The target is the Activator of Hsp90 ATPase homologue 1/2-like C-terminal domain-containing protein from Flavobacteriales.

Target sequence: MVRIIFFALLLIGCGTTETEYSVQSEASDNKLETAVRENDDRFVNESQSIAASPIEVWEVVTSAAHAKELGAEFDKGSFIESDWKLGSPVHFKYEPNKTVSTGTITQLRESEFIQVDYDFQGVAYTEQWSIQPSETGSRIAIYAGPYTAQLEAQKVVWNNYLLKVKEIAER

Starting nanobody, numbered sequentially along the chain: QVQLQESGGGLVQAGGSLRLSCAASGNTYLMGMMGWYRQAPGKEREFVAAITRSGSPYYADSVKGRFTISRDNAKNTVYLQMNSLKPEDTAVYYCASHMGFYWGQGTQVTVSS

Folding the sequences together gives this model.
């Protein structure tokens, strides 16, 4: 059972004092952890088991070839465009080529983890993809938020996205 | 900044109908998914309905079949048609924009028996 606990890193330069918060990360046996990233009910925290390797799942979520099929699960005609490199932009777009929002990839570990951060007029929003091997293939999880509204609808669209990732990866 | 203004609330008898409007102004690129929430006295605010930019709707189970959400992107306006109203629909109804970063002031809906 593996438990992952994240704390915000706060960097304060006033008076040349730096503050670093500890990061607690734990692993455990089996059963996965529940790690519940936390009981923050403003976040989507959904997952899906996929009968494909982490590399195959990674290819599905990061390939331009699948972007429009995956994007349709969020909204008709929507898609994500990115070169999927650390520091690169991630554009959420509508056909034919309208960008609605742009985030930045701030963490990337091939076949394991993607974090995309957004700043909406000073309000931080984050999307994380986690991919872990499992006995039957992989488990992909999405952690996205915070949402102070529309959480229920966002859970639906993210679950539809995860089911589409599964469908494509298992072909 | 986005400003949201609800209108259309009021007093109605059970079985009646009301149509709420939420007009948005300001920086409209934040008009992605829009939604309606409600809060009755003594209760937590709860989800009612949401609609994507392309018009795909989502509903709480308690309002499915009775309420219809729609939007007019040219007018930056979202609507909630509420039919077959029940006393338990009595609440302040709030419009919320993109991920809840902006909220309207609310409009009172009162359903009398």
């Amino acid at each position: 059972m593996v438990r992952i606990i994240f704390f915000a890193l706060l960097l304060i330069g006033c008076g040349t004092t730096e503050t670093e918060y500890s990061v607690q990360s734990e692993a455990s046996d089996n059963k996965l952890e529940t790690a519940v990233r936390e009981n923050d009910d403003r976040f989507v925290n959904e997952s899906q088991s996929i009968a494909a390797s982490p590399i195959e799942v990674w290819e599905v979520v990061t390939s331009a070839a699948h972007a429009k099929e995956l994007g349709a699960e969020f909204d008709k005609g929507s898609f994500i465009e990115s070169d999927w490199k650390l520091g690169s932009p991630v554009h959420f777009k509508y056909e034919p080529n309208k960008t609605v929002s742009t985030g930045t990839i701030t963490q990337l570990r091939e076949s394991e983890f993607i974090q995309v951060d957004y700043d909406f007029q000073g309000v931080a929003y984050t999307e994380q993809w986690s991919i872990q091997p499992s006995e039957t293939g992989s488990r992909i999880a999405i952690y996205a938020g915070p949402y102070t509204a529309q959480l229920e609808a966002q859970k639906v669209v993210w679950n539809n996205y995860l089911l589409k990732v599964k469908e494509i990866a298992e072909r | 900044q986005v400003q949201l203004q609800e209108s259309g609330g009021g007093l109605v008898q059970a079985g009646g109908s009301l149509r709420l409007s939420c007009a948005a102004s300001g920086n409209t690129y934040l008009m992605g998914m829009m939604g309606w929430y409600r809060q009755a006295p003594g209760k937590e605010r709860e989800f009612v309905a949401a609609i994507t930019r392309s018009g795909s709707p989502y509903y709480a189970d308690s309002v499915k079949g009775r309420f219809t959400i729609s939007r007019d992107n040219a007018k930056n306006t979202v609507y909630l048609q509420m039919n077959s109203l029940k006393p338990e629909d009595t609440a302040v109804y709030y419009c919320a924009s993109h991920m809840g970063f902006y909220w309207g002031q609310g409009t009172q809906v009162t359903v009398s028996s």

All structures and outcomes here are computed predictions rather than measurements.

The H98Q variant's predicted grip on the target is tighter than that of the starting design. His98, in the binder's CDR3, only grazes the target's Gln150. The binder settles into a different position, where Gln98 lies against the target's Phe6 and hydrogen-bonds to its backbone. A flexible, neutral amide may find polar partners more easily than a ring does. H98Q becomes the working design.

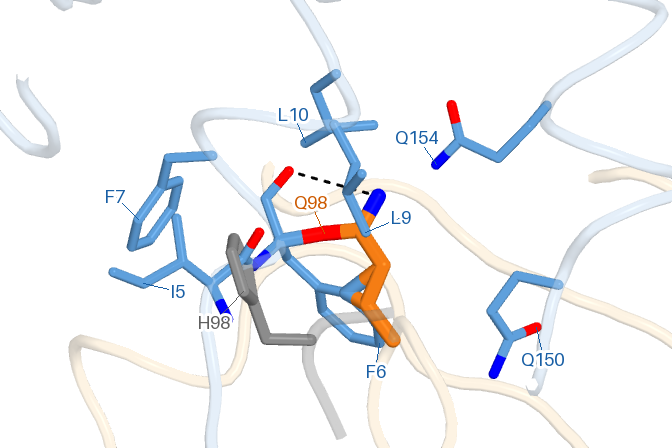
H98Q near the target's Phe6, Gln150 and Gln154, with the old side chain gray, the new one orange and target residues blue. The close-ups each come from a single predicted structure, whose polar contacts are dashed; the text counts only contacts that most of the models share.

The Y58K variant's predicted affinity decreases. In CDR2, Tyr58 rests on Ala153, Val156 and Val157, a hydrophobic patch on a target helix, whereas lysine just brushes Ala153. The binder moves and makes some new contacts, but its Met33 leaves the target's Gln150 and Ala153, and its Tyr37 loses a hydrogen bond to the Gln150 backbone. A slender, charged chain is probably a poor cover for this patch.

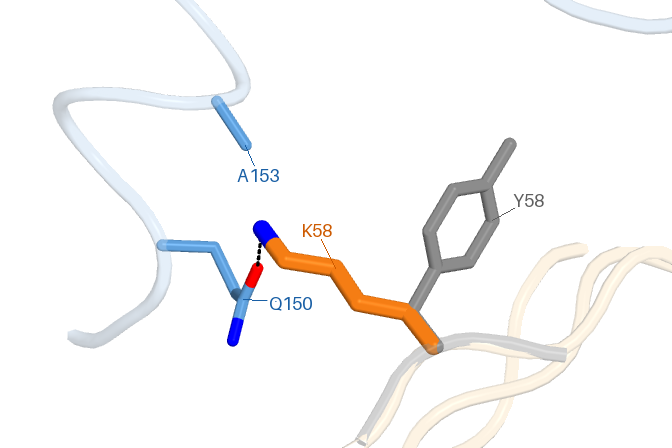
Y58K beside the target's Gln150 and Ala153, with the old binder laid onto the new pose.

In this model, A96N appears to leave the binder no better or worse at binding. Ala96, in CDR3, hydrogen-bonds through its backbone to the target's Gln150. Asn96 also bonds to Gln150, and the binder's Met33 adds a backbone bond to it as the pose adjusts. A small polar side chain seems tolerated without offering an advantage, so the working design keeps alanine.

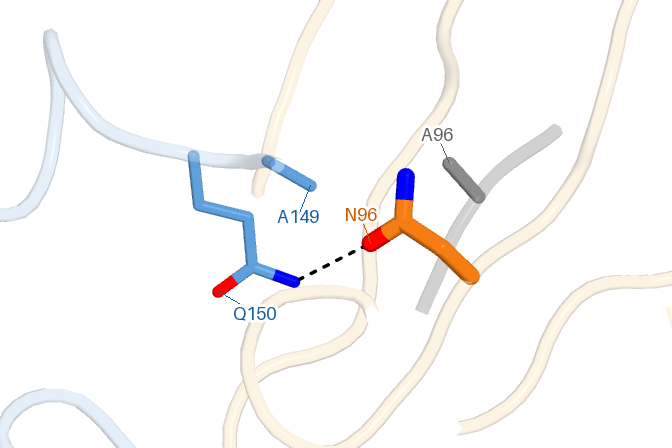
A96N next to the target's Ala149 and Gln150.

The T52R variant's modelled grip is far looser. Thr52, in CDR2, sits against the target's Asp75 and hydrogen-bonds to it. Arginine might seem a natural partner for aspartate, but the model cannot place this variant with confidence. One possibility is that the long side chain does not fit where threonine does, whatever its charge.

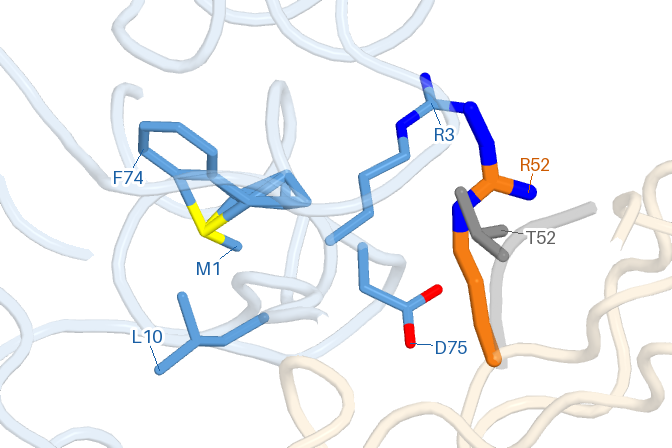
T52R with the target's Phe74 and Asp75 among the residues drawn.

The F101Q variant's computed affinity increases greatly. Phe101, in CDR3, leans on the target's Val123, while Gln101 makes only glancing contact with Val123 and Thr148. The binder repositions and recovers two hydrogen bonds seen in the starting design, from its Arg53 backbone to the target's Asp75 and from its Tyr102 to Gln121. Removing the ring may let the rest of the interface seat better. The working design is now H98Q+F101Q.

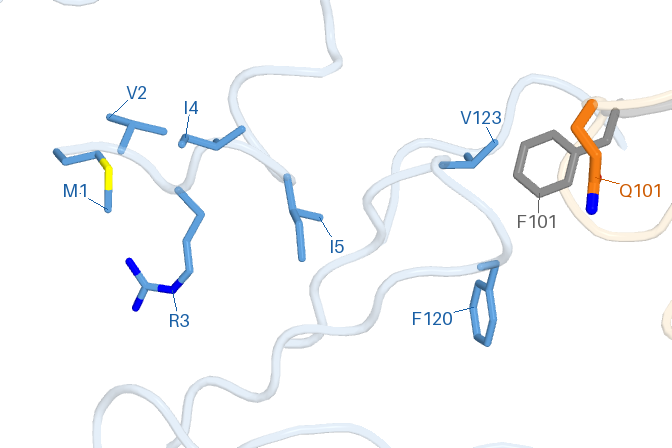
F101Q near the target's Phe120, Val123 and N-terminal residues.

In this model, Q98F appears to weaken binding. In the working design, the binder's Gln98 no longer bonds to the target's Phe6 and only skims Tyr147, Ala149, Gln150 and Gln154. Phenylalanine reaches the target's Phe120, but that contact brings no net benefit. Since histidine also trails glutamine, this position may favor a flexible polar chain over a ring.

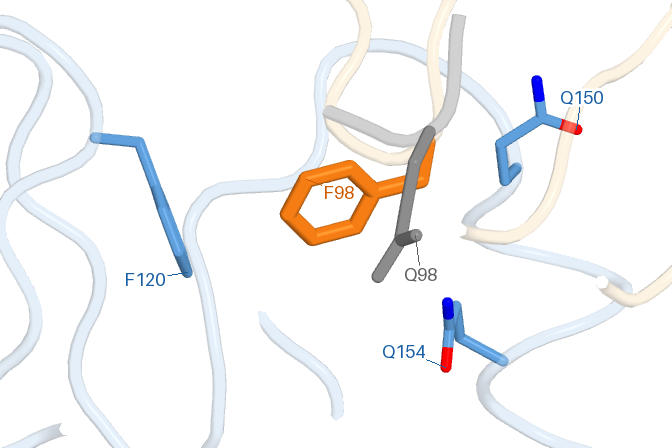
Q98F among the target's Phe120, Gln150 and Gln154.

The G32P variant's predicted grip is looser. Gly32, in CDR1, has no consistent contact with the target, while proline touches the target's Val100. That added contact does not explain the decline. Proline restricts the backbone and may disfavor a loop shape that glycine allows.

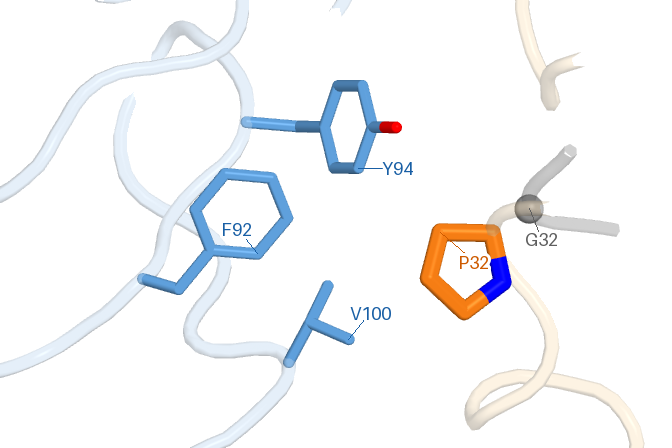
G32P facing the target's Phe92, Tyr94 and Val100.

The T52A variant's expected affinity falls. Alanine lacks the hydroxyl of the binder's Thr52, so the hydrogen bond to the target's Asp75 disappears and little contact remains. The binder also shifts, drawing its Met33 off the target's Gln154. Together with the arginine result, this suggests that the position needs a compact hydrogen-bond donor.

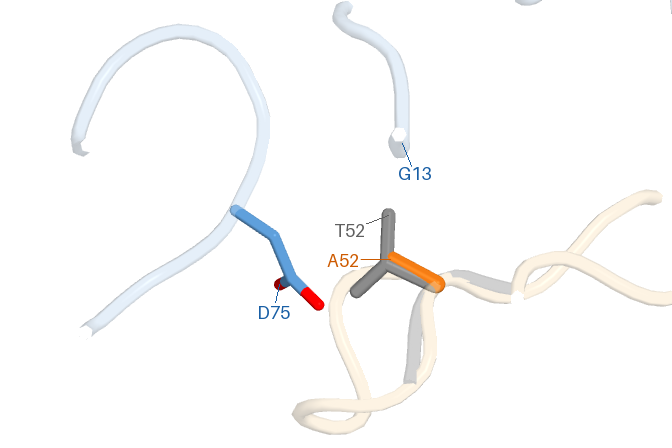
T52A near the target's Asp75, with the old binder superposed on the new pose.

In this model, M33Q appears to leave the binder much worse at binding. Met33, in CDR1, nestles against the target's Gln150, Ala153 and Gln154, but glutamine keeps only a light touch on Gln150. As the binder moves, its framework suffers too: Tyr37 loses hydrogen bonds to the target's Gln150 backbone and Glu152, and Phe47 comes off Glu152. The two side chains are similar in length, so methionine's nonpolar character is probably what matters.

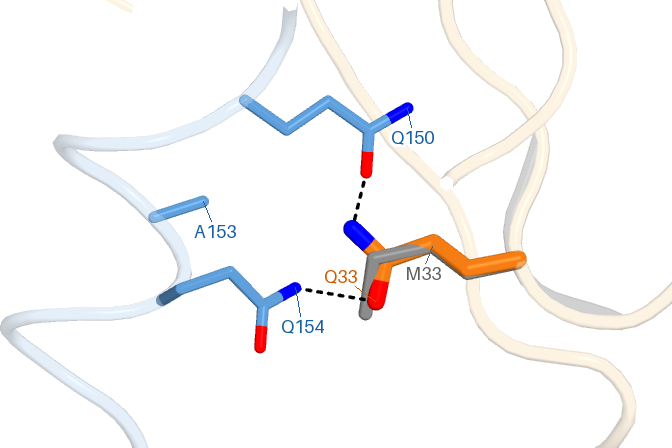
M33Q beside the target's Gln150, Ala153 and Gln154, with the old binder laid onto the new pose.

The A96G variant's computed grip is far looser. The backbone hydrogen bond from the binder's Ala96 to the target's Gln150 gives way to a faint contact. In the altered pose, the binder's Tyr37 gains contact with Gln150 but loses its bond to Glu152, and Met33 leaves Ala153 and Gln154. Alanine and asparagine both restrain the backbone more than glycine does, which may keep the base of CDR3 in shape.

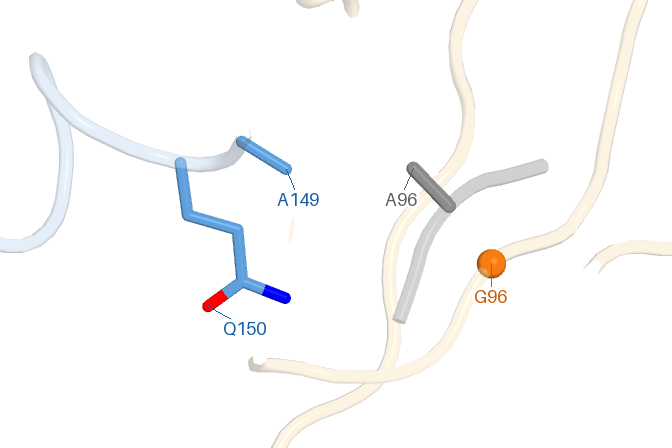
A96G next to the target's Ala149 and Gln150.

The Y58R variant's predicted affinity drops sharply. Where the binder's Tyr58 covers the target's Ala153, Val156 and Val157, arginine finds no lasting partner. The binder is displaced, with the same changes at its Met33 and Tyr37 as in A96G. As with lysine, a long, charged chain seems unsuited to this nonpolar surface.

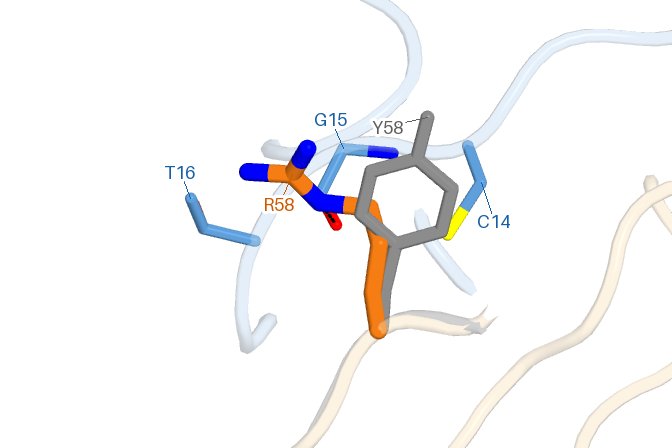
Y58R near the target's Cys14, Gly15 and Thr16, with the old binder superposed on the new pose.

In this model, S97G appears to weaken binding greatly. Serine and glycine at this CDR3 position both make a backbone hydrogen bond to the target's Gln150, and the only loss is the bond from the binder's Tyr37 to the target's Glu152. The contacts hardly account for so large an effect. Added loop flexibility is a possible cause.

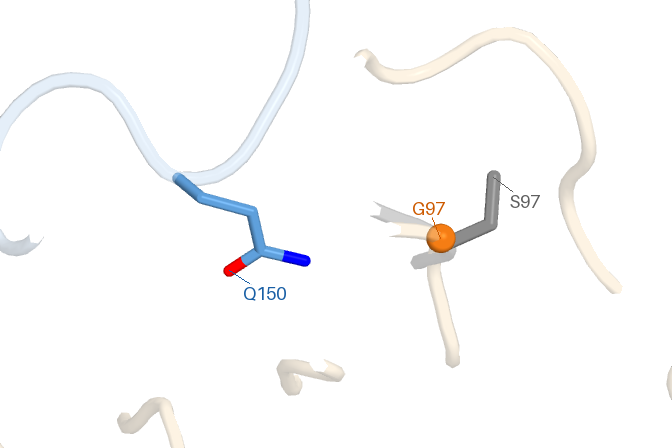
S97G beside the target's Gln150.

The Y58F variant's modelled grip is looser. Phenylalanine covers the same target residues as the binder's Tyr58: Ala153, Val156 and Val157. Nearby, the binder's Ser54 gains contact with the target's Lys76, while Thr52 sits less closely against Asp75. The missing hydroxyl evidently matters to the prediction, though the contacts do not show why.

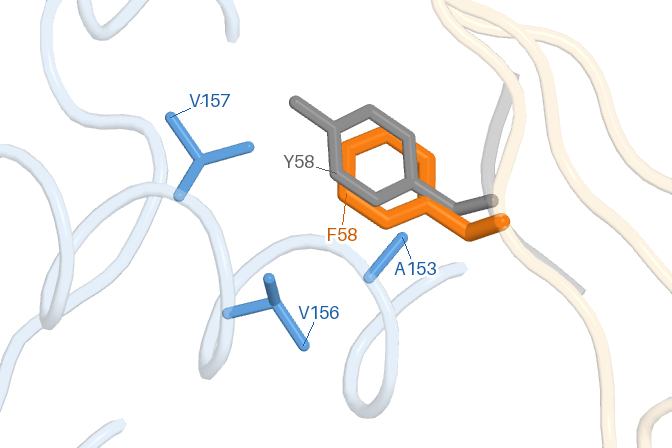
Y58F against the target's Ala153, Val156 and Val157.

The G35A variant's computed affinity decreases greatly. Gly35, at the end of CDR1, lies just within reach of the target's Gln150, and with alanine there the model finds no reliable placement for the binder. Even one methyl group may crowd the space that Gln150 occupies.

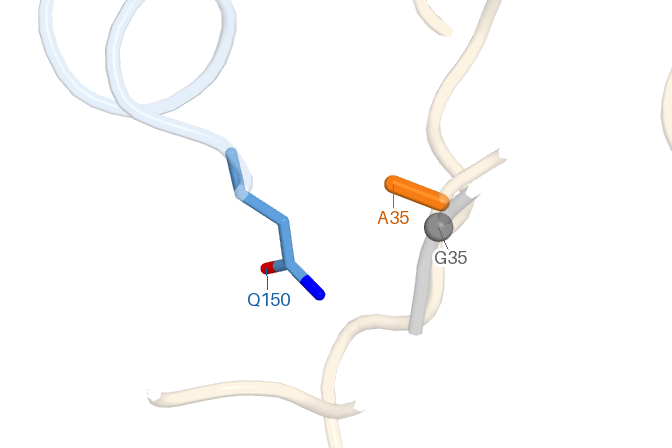
G35A near the target's Gln150.

In this model, Q101R appears to leave the binder much worse at binding. The binder's Gln101 only brushes the target's Val123 and Thr148, whereas arginine presses against Val123. Phenylalanine does the same and also trails glutamine by a wide margin, so bulk here may hinder the binder's fit.

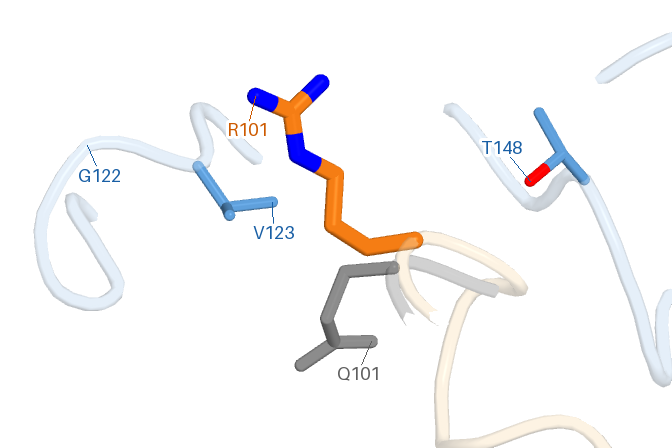
Q101R beside the target's Gly122, Val123 and Thr148.

The best design overall is H98Q+F101Q. It is predicted to bind far better than the starting design, with moderate confidence in the modelled interface.

Final sequence: QVQLQESGGGLVQAGGSLRLSCAASGNTYLMGMMGWYRQAPGKEREFVAAITRSGSPYYADSVKGRFTISRDNAKNTVYLQMNSLKPEDTAVYYCASQMGQYWGQGTQVTVSS

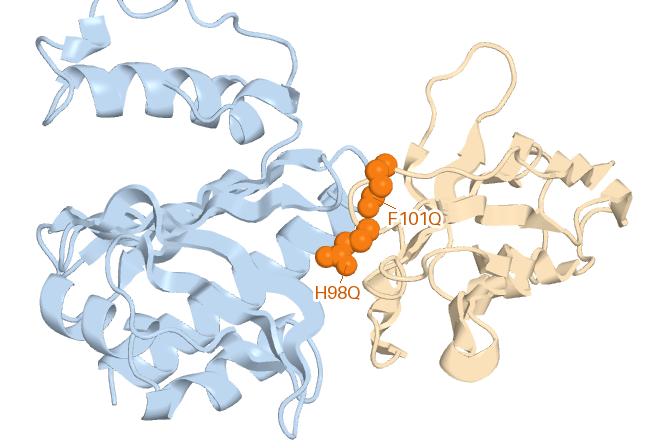
The whole final complex, with the target pale blue, the binder pale orange and the side chains changed by H98Q+F101Q as orange spheres.

The predictions favor a binder that closely surrounds the target's Gln150 and the helix after it. On the binder, that means nonpolar methionine at 33, tyrosine at 58 over the hydrophobic patch, and glycine at 35. Alanine or asparagine at 96 and serine at 97 support hydrogen bonding to Gln150, and a compact donor, threonine, at 52 holds the target's Asp75.

Several binder residues contribute contacts but remain untested. Tyr37 and Phe47 meet the target's Glu152, Arg53 and Ser54 bond to Asp75, and Met99 lies against Phe120, Tyr125 and Tyr147 while its backbone bonds to Thr148.

At binder positions 98 and 101, the predictions favor neutral, flexible glutamine, even though it touches the target only lightly. They disfavor rings at those two positions, long positive side chains at 52, 58 and 101, glycine at 96 or 97, proline at 32, and removal of the hydroxyl at 52 or 58.